Side-chain requirements for an antibody against a TetR C-terminal domain

A surface that mixes charged and aromatic side chains poses an awkward problem: a binder must cover the rings without burying charges that lack a partner. The site studied here, on a tetracycline repressor TetR C-terminal domain-containing protein from Pseudonocardiaceae, placed arginines and glutamates among tyrosines and a phenylalanine, across helices and their adjoining loops. All structures and outcomes were computed, not measured, with each effect inferred by comparing how predicted interfaces scored.

Target sequence: MKPGSDPVSPELREGIALLAAYLLSSGRRLLEETPGYALYRLLEGARRALELLETAGEATPDLVAVRSQLDGVVFGPPADRDFATLLDNLCAGLVTALTQPDTAAEPAP

Starting antibody Fv: VH: EVQLQQSGAELVRPGASVKLSCTASGFTLKKYEIHWVKQRPEQGLEWIGRIYAKSNNRRYAPKFQDKATITADTSSNTAYLQLSSLTSEDTAVYYCTRAYRPATGEFDYWGQGTTLTVSS VL: DIQMTQTTSSLSASLGDRVTISCRASQDIMGLLNWYQQKPDGTVKLLIYYAKRLDSGVPSRFSGSGSGTDYSLTISNLEQEDIATYFCQQFLGSPYTFGGGTKLEIK

Antibody residues carry the prefix H: (heavy) or L: (light) and are numbered sequentially along each chain, while unprefixed residues belong to the target. Each variant was built on and compared with the best design so far, the incumbent.

The first variant combined H:Tyr32Phe, where the tyrosine grazed Pro78, with L:Met30Leu, where the methionine lay against Ala21 and Tyr22 and hydrogen-bonded to Arg48 through its backbone. It scored above the starting design and became the incumbent. Both new residues kept the old contacts. H:Pro102 reached Gly36, while H:Glu33 and H:Arg50 lost hydrogen bonds to Tyr37. These shifts did not explain the gain, although the less flexible leucine may have suited its nonpolar patch.

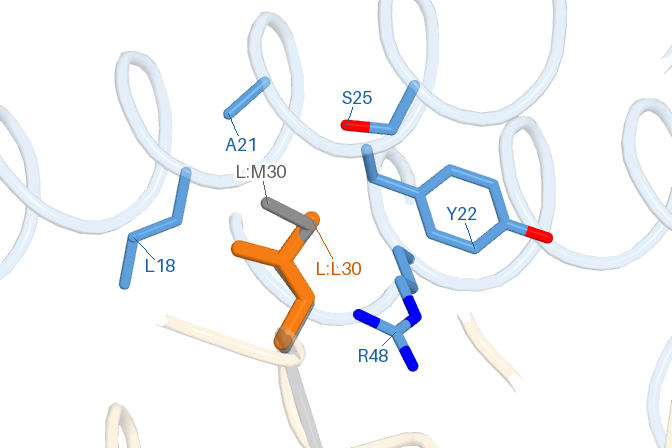
L:Met30Leu near Ala21, Tyr22 and Arg48, with the old side chain gray, the new one orange and target residues blue. These views use one predicted model apiece and draw its polar contacts as dashes; the text goes by what most predictions agree on, which may be fewer bonds.

In CDR-L3, L:Leu92Met replaced a residue resting on Ser25, and L:Tyr96Thr removed a ring that lay against and hydrogen-bonded to Arg29. Predicted binding was essentially unchanged, so the incumbent stayed. Methionine still met Ser25, but threonine only brushed Arg29. Heavy-chain contacts around Glu32, Glu33 and Thr34 rearranged, perhaps offsetting that loss.

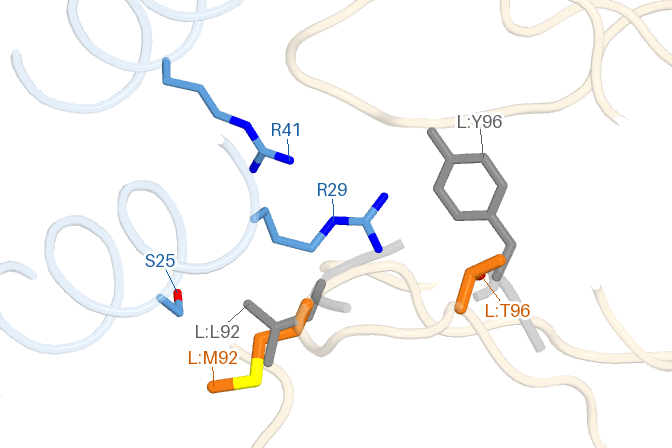
L:Leu92Met and L:Tyr96Thr with Ser25, Arg29 and Arg41.

H:Arg101Thr was paired with L:Leu32Ala. The CDR-H3 arginine had lain along Tyr40, Val74 and Phe75 and hydrogen-bonded to the backbone of Val74, Phe75 and Gly76, while the CDR-L1 leucine had covered Tyr22. The variant scored far below the incumbent and was discarded. No reliable binding mode emerged. Arginine can donate hydrogen bonds to several backbone carbonyls at once, and threonine probably lacked the reach, though the shortened leucine could also have contributed.

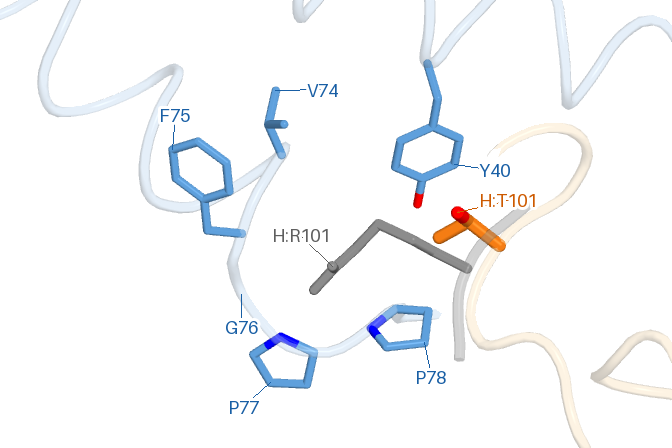
H:Arg101Thr, overlaid on the incumbent's pose, near Tyr40 and Val74 to Pro78.

Another variant carried H:Arg59Leu, L:Leu30Met, L:Leu32Ser and L:Gly93Ser. H:Arg59 had bonded to the Glu32 backbone, the leucines had both touched Tyr22, and the glycine backbone had bonded to Arg29. Together the substitutions were predicted to diminish binding severely and were dropped. The complex could not be placed with confidence. Methionine had been tolerated in the starting design, so the other changes were likelier causes.

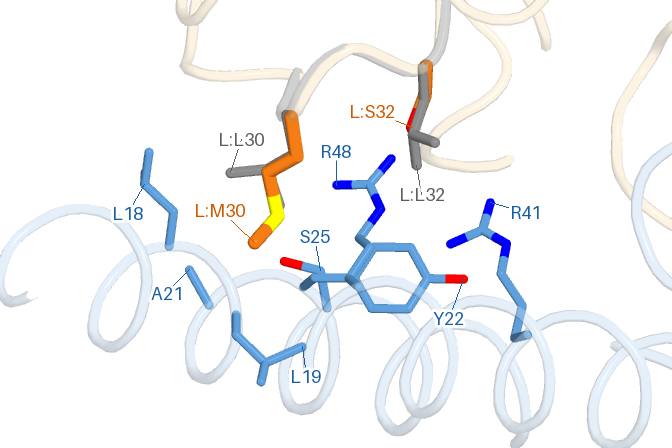
L:Leu30Met and L:Leu32Ser, overlaid on the incumbent's pose, near Ala21, Tyr22, Arg41 and Arg48.

H:Tyr100Ile exchanged the ring lying on Pro77 and Pro78, and L:Leu32Ile altered the branching of the side chain on Tyr22. This pair fell far below the incumbent in score and was set aside, its docking left uncertain. Aromatic faces stack well on proline, which isoleucine may have failed to mimic, but the light-chain change could equally have been responsible.

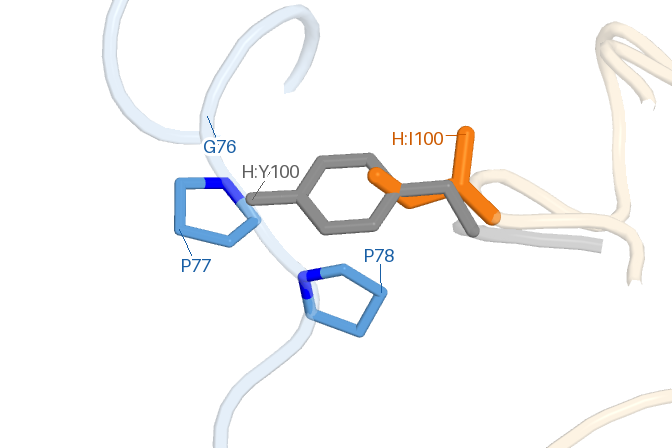
H:Tyr100Ile beside Gly76, Pro77 and Pro78.

Within CDR-H3, H:Arg101Pro replaced the arginine bonded to the backbone around Phe75, and H:Ala103Ile enlarged a residue lying against Tyr37 and Arg41. A steep drop in predicted binding left the incumbent in place. With no dependable structure, the cause could only be inferred: proline donates no hydrogen bonds and restricts the loop, and isoleucine may have crowded the target helix.

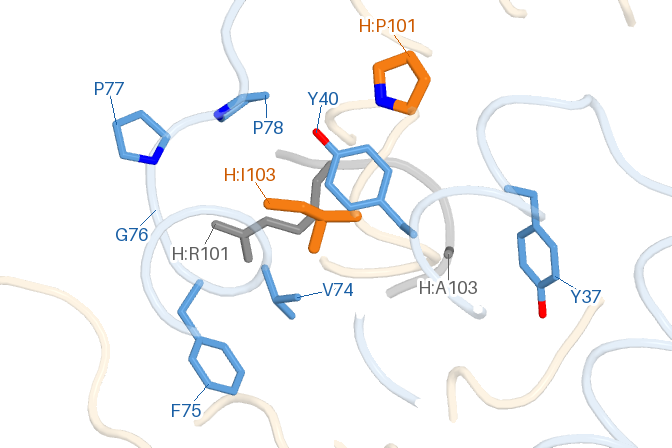
H:Arg101Pro and H:Ala103Ile, overlaid on the incumbent's pose, near Tyr37, Tyr40 and Phe75.

H:Arg101Trp put a large aromatic residue in place of the same arginine, and L:Leu32Gln made the neighbour of Tyr22 polar. The variant scored far below the incumbent and was not kept. Its orientation was unresolved. Tryptophan offered bulk but only one side-chain donor, presumably a poor match for a run of carbonyls, although the glutamine's share was unknown.

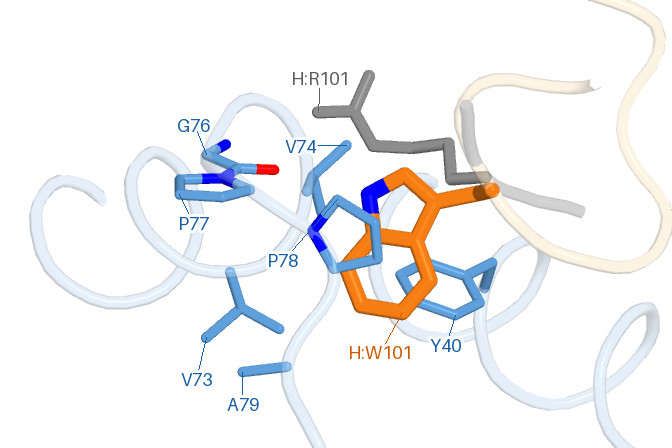
H:Arg101Trp, overlaid on the incumbent's pose, near Tyr40, Val74, Gly76 and Pro77.

L:Leu32Val shortened the side chain on Tyr22, while L:Ser94Ile enlarged one that rested on Arg29. The pair was predicted to diminish binding greatly and was abandoned. No trustworthy complex was obtained. Valine may have been too short to meet the target, or isoleucine too bulky and nonpolar beside the arginine.

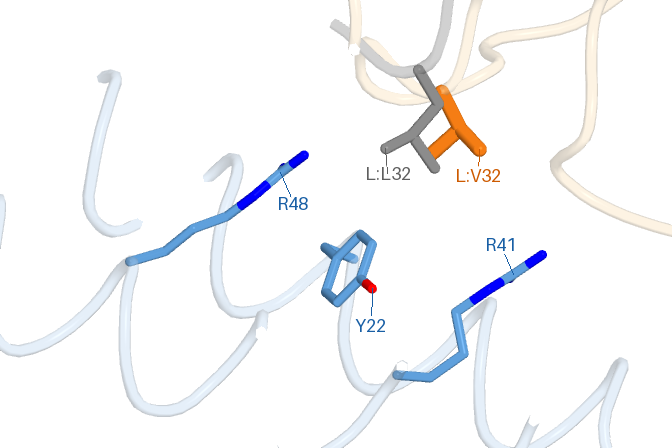
L:Leu32Val with Tyr22, Arg41 and Arg48.

H:Arg101Asn was combined with L:Leu30Met, L:Arg53Gln and L:Gly93Ile. Both arginines had touched Phe75, the leucine had met Ala21 and Tyr22, and the glycine backbone had bonded to Arg29. The incumbent was retained, as this variant scored far below it and lacked a credible binding mode. Asparagine could donate hydrogen bonds but was probably too short. Every replacement of H:Arg101 had thus accompanied a large loss, though none was tested alone.

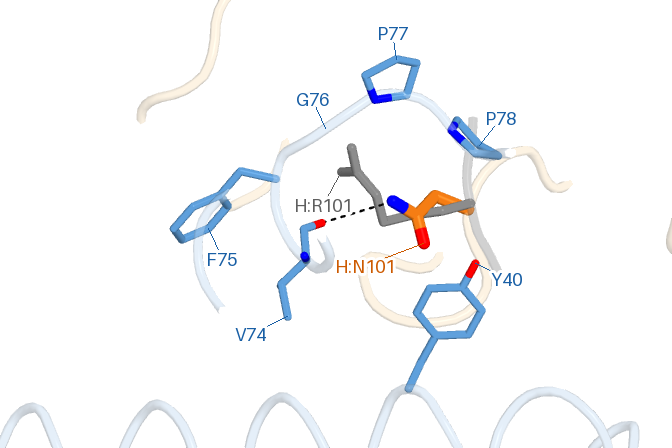
H:Arg101Asn near Tyr40 and Val74 to Pro78.

L:Leu32Glu introduced a negative charge where leucine had covered Tyr22, and L:Ser94Thr added a methyl group to the serine on Arg29. This combination was predicted to boost binding and became the incumbent. The glutamate formed a salt bridge with Arg41, while the threonine only skimmed Arg29, Glu32 and Glu33. The backbone bond from L:Phe91 to Arg41 disappeared, as did the contact of L:Leu92 with Ser25. Charge pairing was the likeliest benefit, since none of the neutral residues tried at this position could have supplied it.

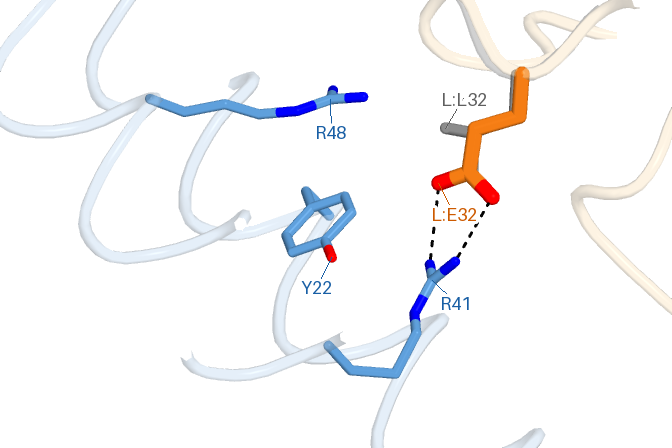
L:Leu32Glu with Tyr22, Arg41 and Arg48.

L:Glu32Tyr then replaced the partner of Arg41, and L:Phe91Glu placed an acid at a position whose backbone bonded to Arg29. The variant scored far below the incumbent, which stood. No convincing arrangement was found. An acid at this other position apparently could not replace the salt bridge, and losing the phenylalanine may also have disturbed packing within the antibody.

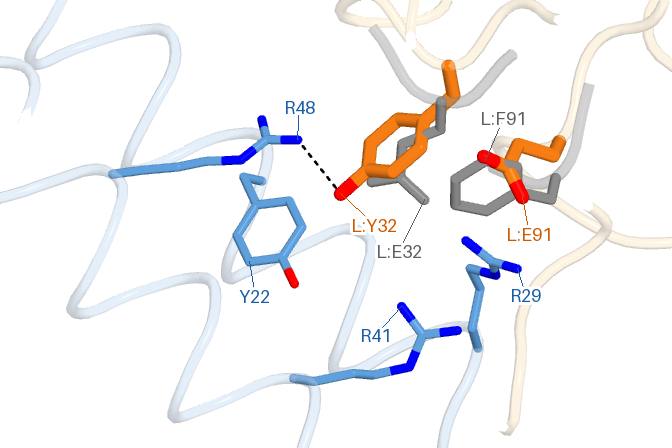
L:Glu32Tyr and L:Phe91Glu among Tyr22, Arg29, Arg41 and Arg48.

H:Asn57Ser trimmed a CDR-H2 residue lying on Thr34, alongside L:Gly93Ser, where glycine now only grazed Arg29. The score was about level with the incumbent's, and neither substitution was adopted here. Each serine made only marginal contact, but H:Tyr52 settled against Thr34, possibly compensating for the asparagine.

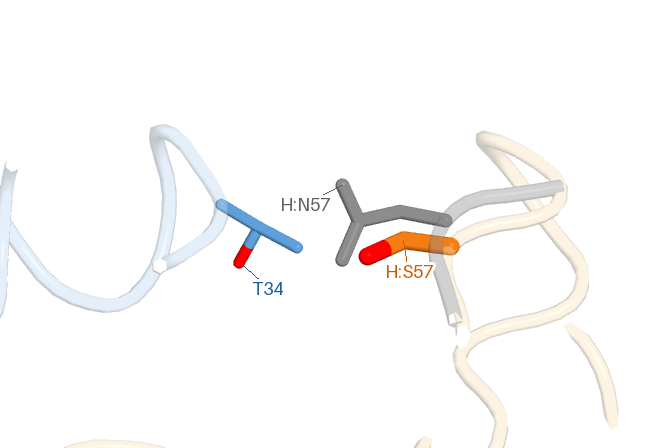
H:Asn57Ser beside Thr34.

H:Asn57Ser reappeared with H:Tyr52His, H:Ser55Glu and H:Gly105Ser. In the incumbent, the asparagine lay on Thr34, the serine brushed it, and the tyrosine and glycine had no persistent target contact. The set scored above the incumbent and replaced it. Histidine and glutamate both met Thr34, and the glutamate hydrogen-bonded to the Gly36 backbone. H:Ser57 skimmed the same loop, and H:Ser105 grazed Arg29. H:Arg50 traded its salt bridge with Glu33 for a bond to the Glu32 backbone, H:Glu33 bonded to Thr34, and H:Thr104 reached Phe75. A closer polar fit around Thr34 plausibly outweighed the losses, which included the bond from H:Arg101 to Val74.

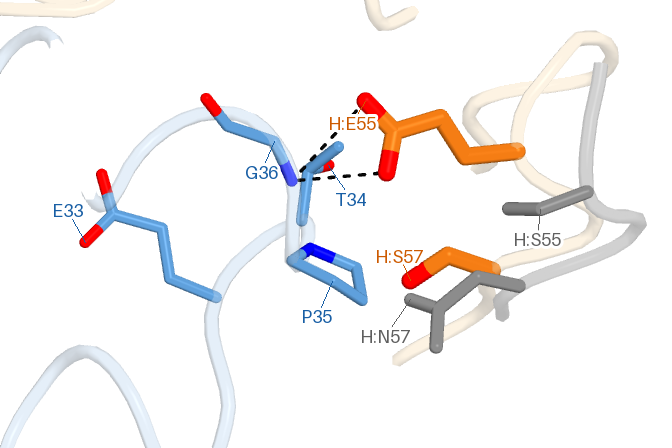
H:Ser55Glu and H:Asn57Ser along Glu33, Thr34, Pro35 and Gly36.

H:Phe107Leu and L:Pro95Leu changed CDR3 residues that had no lasting contact with the target. They were predicted to boost binding and were carried forward. Neither leucine gained a steady contact, but L:Thr94 now lay against Arg29 and Glu32. The effect was presumably indirect, perhaps through altered loop shape.

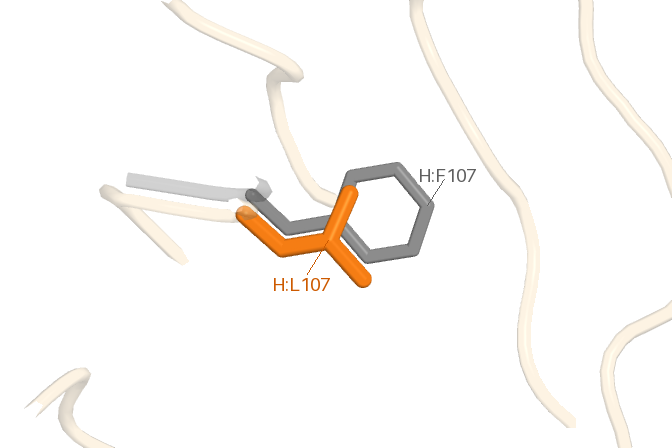
H:Phe107Leu, with no target residue close enough to be drawn.

H:Ala99Val enlarged a residue with no stable target contact, and L:Gly93Ser again replaced the glycine grazing Arg29. Scoring above the incumbent, this variant took its place. Valine only brushed Tyr37, and serine remained marginal at Arg29. However, L:Glu32 gained a salt bridge with Arg48 and contact with Tyr22, and H:Tyr100 met Pro77, while contacts with Pro35 and Glu44 loosened. A subtle repositioning of the loops may have been responsible.

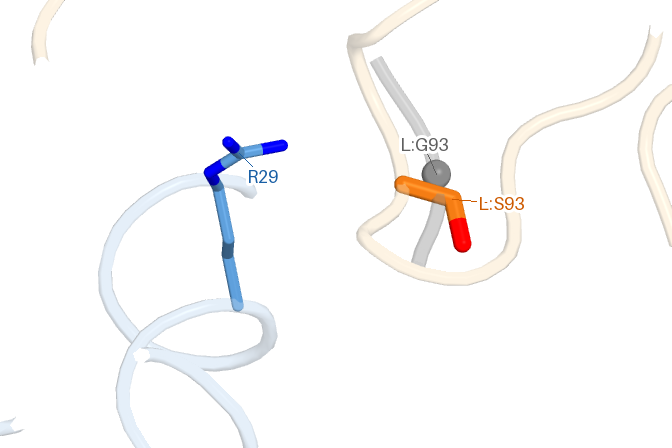
L:Gly93Ser beside Arg29.

That variant was the best overall, scoring far above the starting design with a confidently predicted interface.

Final antibody Fv: VH: EVQLQQSGAELVRPGASVKLSCTASGFTLKKFEIHWVKQRPEQGLEWIGRIHAKENSRRYAPKFQDKATITADTSSNTAYLQLSSLTSEDTAVYYCTRVYRPATSELDYWGQGTTLTVSS VL: DIQMTQTTSSLSASLGDRVTISCRASQDILGELNWYQQKPDGTVKLLIYYAKRLDSGVPSRFSGSGSGTDYSLTISNLEQEDIATYFCQQFLSTLYTFGGGTKLEIK

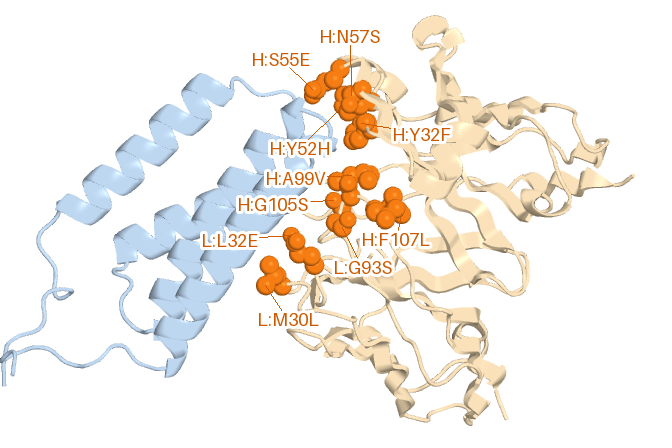
The final complex, with the target pale blue, the antibody pale orange and side chains that differ from the start as orange spheres.

The predictions favored a long hydrogen-bond donor, H:Arg101, against the backbone of Phe75 and Gly76, and an acid, L:Glu32, paired with Arg41 and Arg48. Around these, the preferred design placed the aromatic H:Tyr100 on Pro77 and Pro78, the nonpolar L:Leu30 on Ala21 and Tyr22, and L:Tyr50, L:Arg53 and H:Thr104 around Phe75. The loop from Glu32 to Gly36 was best served by polar partners, namely H:Glu33, H:Arg50, H:His52, H:Glu55 and H:Arg59, and Arg29 by the small hydroxyl-bearing L:Thr94 and H:Ser105.

The predictions disfavored variants that removed H:Arg101 or H:Tyr100, replaced L:Glu32, or put isoleucine at H:Ala103, L:Gly93 or L:Ser94. Because substitutions always came in groups, these preferences were inferences from combinations, and none was established for a single residue.